# Mutating a helical minibinder against a molybdenum cofactor cytidylyltransferase

A methionine near the target's N-terminus offers a flexible, greasy side chain that both helices of the starting binder approach. Beside it runs a charged loop, and the site continues across neighbouring helices with mixed polar and nonpolar surfaces. The target is molybdenum cofactor cytidylyltransferase from Chitinophaga sp. CF118, possibly a single domain of it, and the binder has 73 residues.

Target sequence: MPVNQLMKRPPDKHGILILAAGNASRFGSPKQLLFYQHKTFIRRIAEEATRALGNALVVVTGANAELIEPEIADLTFVRNEEWEEGMGTSISKGITEMMKLFPALEDVTILVCDQPHVSASLLLQMAAQKEATGKGMIACAYNNTIGTPSLFDKHYFNALCTLNGQQGAKVLLQKFPEDVAVVDFPSGAIDIDTREDYERLIQSV

Starting binder: MSRPSEEQRRRRERALEEFFEEMLRRMREDLEELLEEHEREGLSPEVLAFAVRMMREFYADIAERFIRELLRQ

Co-folded model of the target and the binder:
């Protein structure tokens, strides 16, 4: 057997879940496919996360799946046909697929495509914070709130899979605040929702 | 347990050499990428130590899998 086959990726312990199922095209194309610094938003976030945490990565597609999936053909993705029922269905489908593909996972970090300033260093800080504090959840702080990116220990996987369709993962942060630690992410307040937001982003260089 | 033939020993020796060459190449690339991230973002000592621990665990797992596969033959 060739040595390079024996060096196949070991079981990954840190999962990456990218939520890309939403329908919010304001430019005639999906927001996930907007460009920043020569990469689509979805390529950019996937590459930053892989650089930080490794290759146990799943993208959940839904709306515009046929446009998005070619851009990420080299990545593992799962299509959520129930995406209109809400974010909880995408999280549930993604976590279910991750547990199947990566049975050694100890945690998962949940990301969205519209935070272009998420970096490998931020994701490393979050994983390091889980280790340092022993907390089951790590969230990012911005705009006097906490949110994505959010890291969940494996003992929350079943809870993530049972969210109703209208719930996001933030419901767990709110339900068990004693098990949450926070990483500051001031630029997380910059999320791309409008054409004006995008124009400011690409003009800031 | 049967003793390996001379041909089997040569194959194992080549496999070991290729494994170490590939492992060192990947480790160098990973450390170079970490240094580049530090230069770009200014990683704290605690974050740098965590990243190195993650790499150590990753390569230990690869080495363990390699030995188990080599000995399964």

All structures and outcomes here are computational predictions, presumably reasonable guesses, and not measured results. Each round mutates the reference, meaning the best design so far, and is judged against it. Mutations are always in the binder.

## 1. Arg53Trp/Ile62Phe

Both positions lie in the binder's second helix, where Arg53 forms a salt bridge with the target's Glu131 and Ile62 rests against the target's Met7. The modelled interface deteriorates, and the variant cannot be placed reliably. Tryptophan cannot maintain the charge pair, which may contribute, but the effect of Phe62 cannot be separated from it.

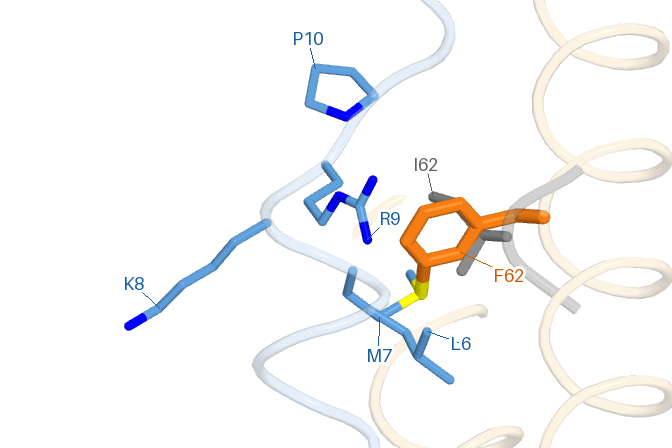
Ile62Phe, with the old side chain in gray, the new one in orange and target residues Leu6 to Pro10 in blue. The close-ups each come from a single predicted structure, whose polar contacts are dashed; the text goes by what most predictions agree on, which may be fewer bonds.

## 2. Glu41Leu/Glu69Asp

Glu41, late in the first helix, lies against the target's Ser121 and hydrogen-bonds to it, while Glu69 in the second helix touches the target's Met1. This pair is predicted to be harmful, leaving no convincing complex. Leucine offers the serine no polar partner, and the shorter aspartate may not reach the methionine.

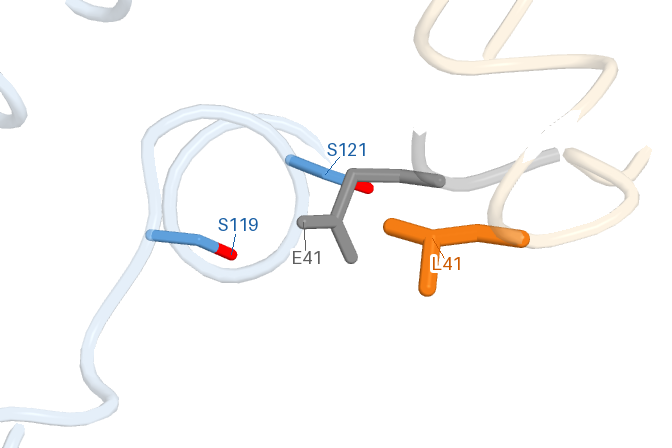
Glu41Leu beside the target's Ser119 and Ser121.

## 3. Glu18Asp/Phe19Leu

In the first helix, Glu18 grazes the target's Val3 and Phe19 sits against it. The mutations are predicted to be harmless, though without benefit, so the reference stays. Asp18 remains peripheral and Leu19 still covers the valine, suggesting that this contact does not require an aromatic ring.

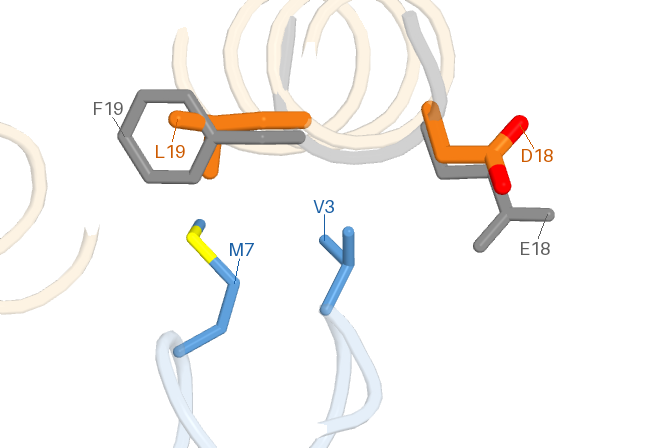
Phe19Leu and Glu18Asp near the target's Val3 and Met7.

## 4. Phe50Arg/Phe66Tyr

These phenylalanines lie far apart on the second helix. Phe50 covers the target's Ala127, Ala128 and Glu131, and Phe66 meets the target's Leu6. By the model, the variant is less likely to bind, and its position on the target is uncertain. Both mutations bring polar groups to largely nonpolar contacts, where shedding water could be costly.

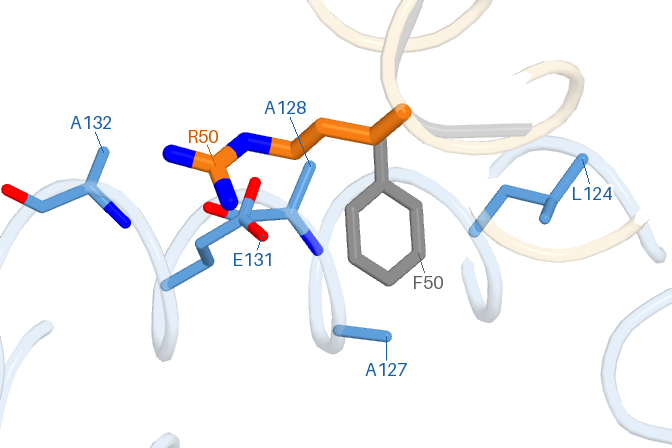
Phe50Arg in the reference's pose, with the target's Leu124, Ala127, Ala128 and Glu131.

## 5. Leu43Ser/Phe66Leu

Leu43, in the loop joining the binder's helices, leans on the target's Ser121, and Phe66 lies against the target's Leu6. Replacing them is predicted to weaken binding, and no dependable arrangement emerges. Both new side chains are smaller, so lost packing at either end of the interface is a plausible cause.

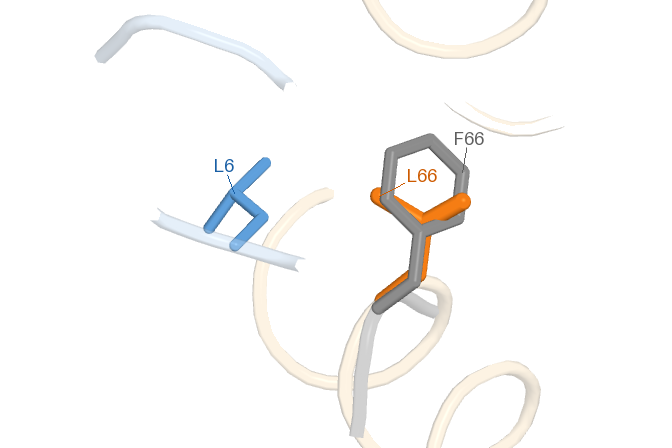
Phe66Leu in the reference's pose, beside the target's Leu6.

## 6. Phe58Tyr/Ile62Trp

A turn apart on the second helix, Phe58 only brushes the target's Pro10, while Ile62 contacts the target's Met7. The modelled interface improves, and this variant becomes the reference.

Tyr58 hydrogen-bonds to the target's Arg9 and settles against Pro10. Trp62 lies along the same target residues and hydrogen-bonds to the target backbone at Met7 and Lys8. The binder's Arg26 shifts from the target's Met7 to Arg9, bringing like charges together, and the binder's Met54 loses the target's His14. The gain probably comes from combining ring packing with polar anchoring on the loop. The phenylalanine tried at position 62 in round 1 lacks tryptophan's NH donor, although that variant also lost Arg53.

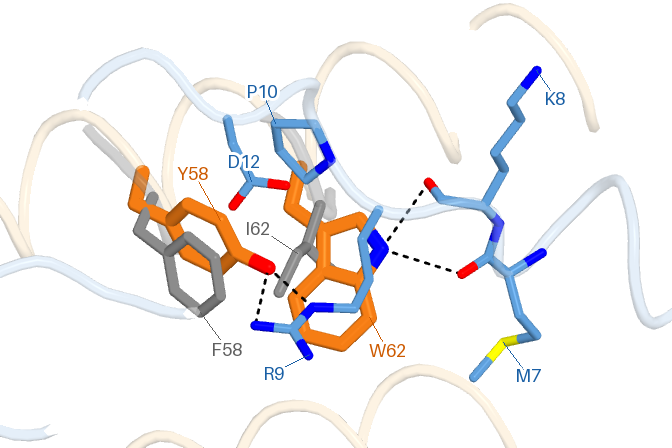
Ile62Trp and Phe58Tyr along the target's Met7, Lys8, Arg9, Pro10 and Asp12.

## 7. Phe19Val/Arg40Phe

In the first helix, Phe19 now contacts the target's Met7, and Arg40 sits near the similarly charged Arg51 of the target. The variant is less likely to bind, by the model, which finds no trustworthy placement for it. Valine is shorter than the leucine tolerated in round 3 and less suited to a helix. Alternatively, phenylalanine may fit poorly in the charged surroundings of position 40.

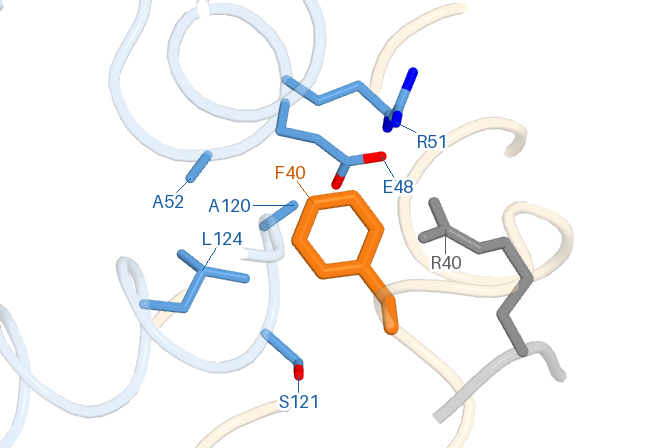
Arg40Phe in the reference's pose, near the target's Glu48, Arg51 and Ser121.

## 8. Glu18Asp/Phe50Leu

Glu18 makes only glancing contact with the target's Val3 and Met7, whereas Phe50 spreads over the target's Ala127, Ala128 and Glu131. The modelled interface deteriorates severely, and the binder has no credible position. Because Asp18 was tolerated in round 3, albeit in another background, suspicion falls mainly on Leu50. A branched side chain may cover the shallow alanine surface less well than a flat ring.

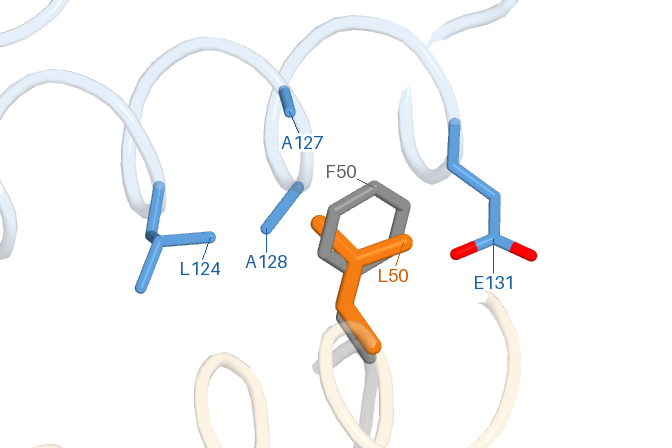
Phe50Leu with the target's Leu124, Ala127, Ala128 and Glu131.

## 9. Ala15Tyr/Arg26Glu

Ala15, in the first helix, scarcely reaches the target's Leu6. Further along, Arg26 presses against the target's Arg9 despite their shared charge. The pair is predicted to strengthen binding and is carried forward.

Tyr15 covers the target's Val3 and Leu6 and hydrogen-bonds to the backbone of its Met1. Glu26 forms a salt bridge with the target's Arg9, as does the binder's unchanged Glu22. Filling unused space and turning repulsion into attraction are both likely to help, though their shares are unknown.

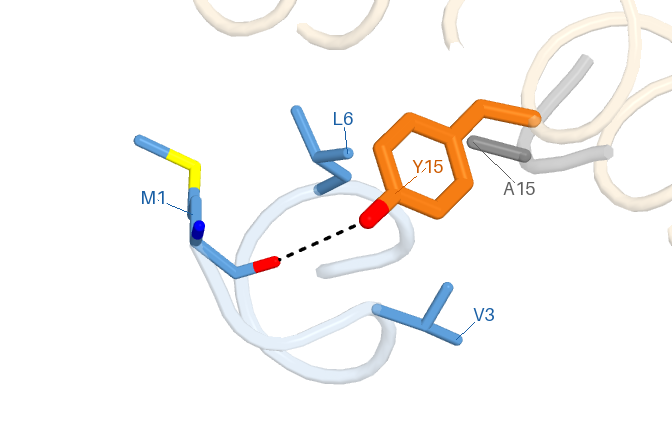
Ala15Tyr beside the target's Met1, Val3 and Leu6.

## 10. Glu26Asn/Leu43Phe

Glu26 is paired with the target's Arg9, and the loop residue Leu43 touches the target's Ser121. These mutations are predicted to be harmful. Asn26 keeps a hydrogen bond to the arginine but gives up the charge attraction. Phe43 extends to the target's Leu124, yet the binder's Glu37 loses its hold on the target's Ala120 and Ser121, and the binder's Glu41 comes near the target's acidic Glu48. The larger ring may be displacing its neighbours.

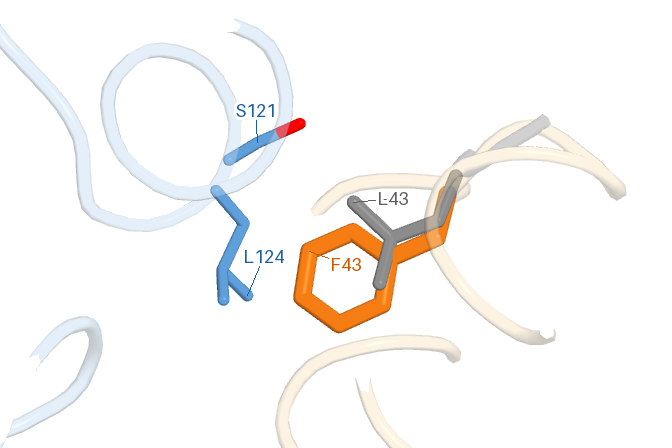
Leu43Phe with the target's Ser121 and Leu124.

## 11. Glu37Gln/Arg53Gln

Glu37, in the first helix, rests on the target's Ala120 and Ser121 and hydrogen-bonds to the serine's backbone, although the target's Glu48 is close. Arg53 bridges to the target's Glu131. Neutralising both is predicted to weaken binding.

Gln37 contacts the target's Arg51 instead, and Gln53 hardly reaches Glu131. A new salt bridge from the binder's Glu33 to the target's Arg51 apparently does not compensate, suggesting that at least one of the original charges is useful.

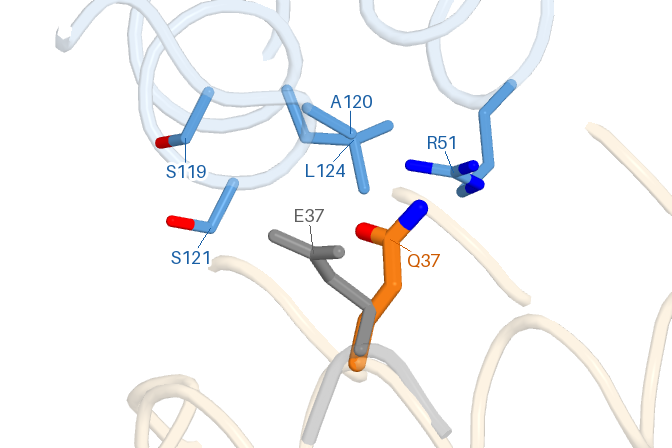
Glu37Gln among the target's Arg51, Ser119, Ala120, Ser121 and Leu124.

## 12. Arg40Glu/Arg53Lys

Arg40 faces the target's positively charged Arg51, while Arg53 pairs with the target's Glu131. By the model, this variant is less likely to bind. Glu40 nevertheless gains a salt bridge to Arg51, Lys53 retains the one to Glu131, and the binder's Glu41 hydrogen-bonds to the target's Ser121. These favorable-looking contacts do not explain the result.

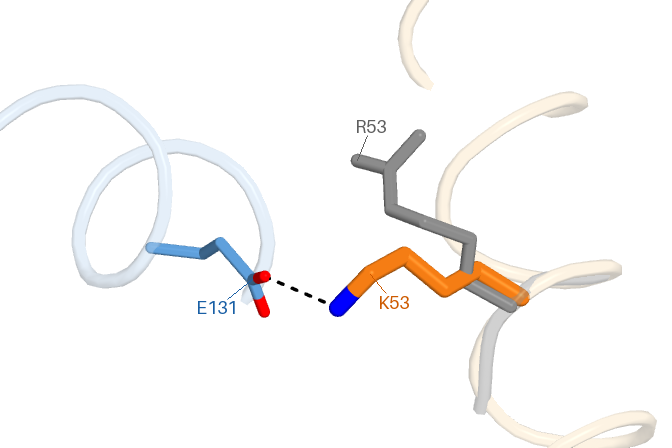
Arg53Lys opposite the target's Glu131.

## 13. Glu22Val/Tyr58Arg

Glu22 in the first helix touches the target's Met7 and pairs with its Arg9. Tyr58 in the second helix lies on the target's Pro10. The changes are predicted to be helpful, and both enter the reference.

Val22 has no persistent target contact. Arg58 runs alongside the target's Arg9 and forms a salt bridge with its Asp12, which may outweigh the repulsion between the arginines. The binder's Tyr15 and Glu18 close in on the target's Met7, and Phe50 adds the target's Leu124, while contacts from the binder's Asp61, Arg65 and Gln73 are lost. This repacking may matter as much as the new charge pair.

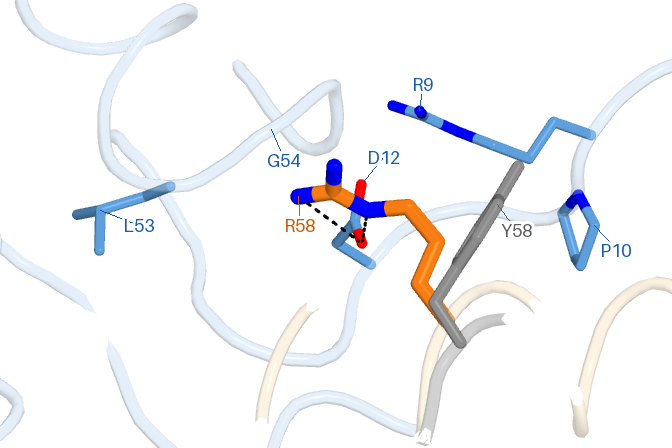
Tyr58Arg near the target's Arg9, Pro10, Asp12, Leu53 and Gly54.

## 14. Arg40Glu/Phe50Tyr

Arg40 still neighbours the target's Arg51, and Phe50 now covers the target's Leu124, Ala127, Ala128 and Glu131. With these mutations the modelled interface deteriorates. Glu40 makes little contact with Arg51, and Tyr50 keeps the old ring's partners. Elsewhere, the binder's Met54 leaves the target's Leu53, and Trp62 loses its hydrogen bond to the backbone of the target's Met7. The hydroxyl may disturb the fit, but Glu40 also accompanied the decline in round 12 and could be responsible.

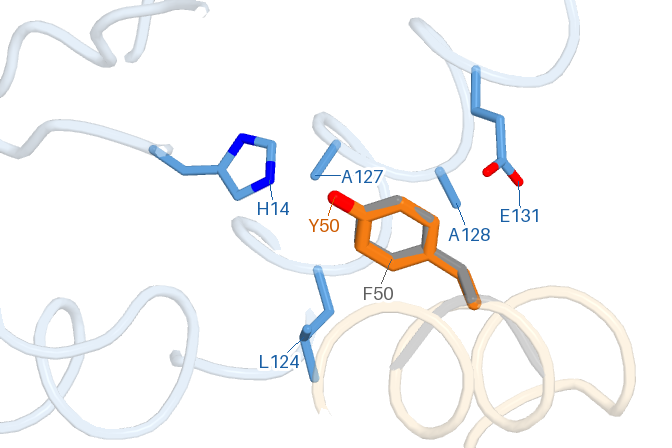
Phe50Tyr with the target's His14, Leu124, Ala127, Ala128 and Glu131.

## 15. Asp30Gln/Phe66Trp

Asp30 in the first helix skims the target's Arg9, and Phe66 nestles against the target's Leu6 and Met7. The combination is predicted to weaken binding. Gln30 makes no lasting contact, and Trp66 keeps only Leu6. The binder's Tyr15 loses the target's Val3 and Met7, and Glu18 also leaves Met7. Although the binder's Val22, Asp61 and Glu69 gain contacts, the bulkier ring seems to unsettle this hydrophobic cluster.

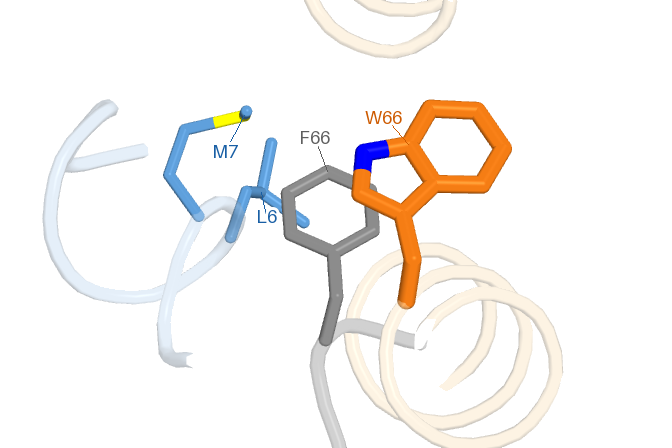
Phe66Trp beside the target's Leu6 and Met7.

## 16. Glu41Asp/Arg72Ala

Glu41 lies against the target's Ser121, while Arg72, near the binder's C-terminus, has no consistent partner on the target. Predicted binding is essentially unchanged, and the reference is retained. Asp41 touches and hydrogen-bonds to the serine, Ala72 stays clear, and the binder's Arg40 gains a salt bridge with the target's Glu48. A shorter acid appears sufficient at position 41.

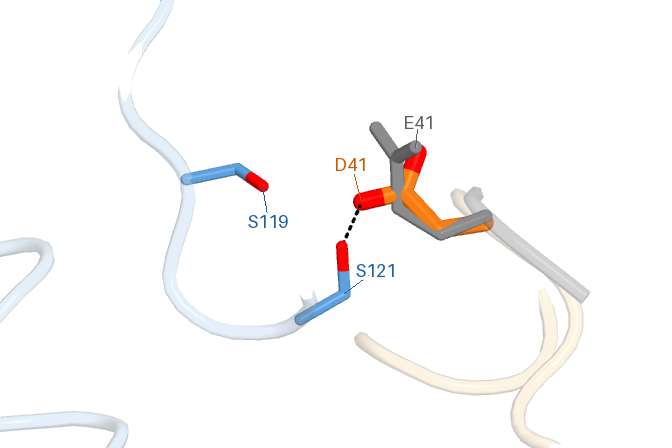
Glu41Asp near the target's Ser119 and Ser121.

## What the target asks of a binder

The best design is the reference from round 13, carrying Ala15Tyr/Glu22Val/Arg26Glu/Phe58Arg/Ile62Trp. Its interface is modelled with confidence, and it is predicted to be far more likely to bind than the starting design.

Final binder: MSRPSEEQRRRRERYLEEFFEVMLREMREDLEELLEEHEREGLSPEVLAFAVRMMRERYADWAERFIRELLRQ

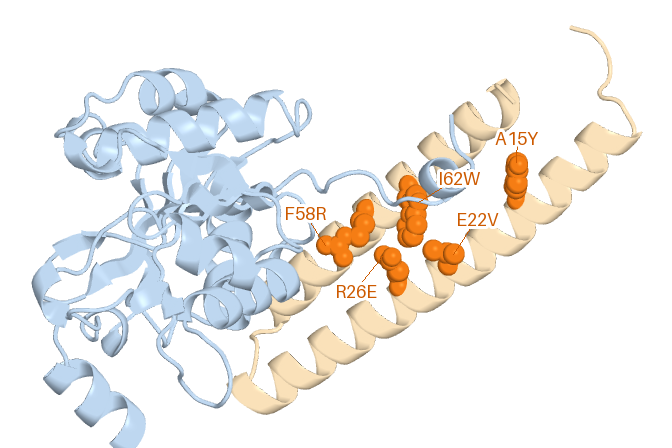
The final complex, with the target in pale blue, the binder in pale orange and side chains that differ from the start as orange spheres.

Because the mutations came in pairs, individual preferences remain inferences. Around the target's Val3, Leu6 and Met7, the predictions favor a hydrophobic cluster of the binder's Tyr15, Phe19 and Phe66, with Trp62 adding packing and backbone hydrogen bonds along the adjoining loop. That loop's charges are matched by Glu26 opposite the target's Arg9, Arg58 opposite its Asp12, and Glu57 and Asp61 opposite its Lys13.

Across the target's Ser121 to Glu131, the predictions favor keeping the binder's Phe50 on the alanine patch, Val47 and Leu43 nearby, acids at positions 37 and 41, and Arg53 facing the glutamate. They argue against replacing Phe50 or Phe66, since every such variant fared worse, and against resizing Leu43. They also discourage assuming that every like-charge pair needs repair: Arg40 sits beside the target's Arg51, yet no variant that replaced it matched its reference.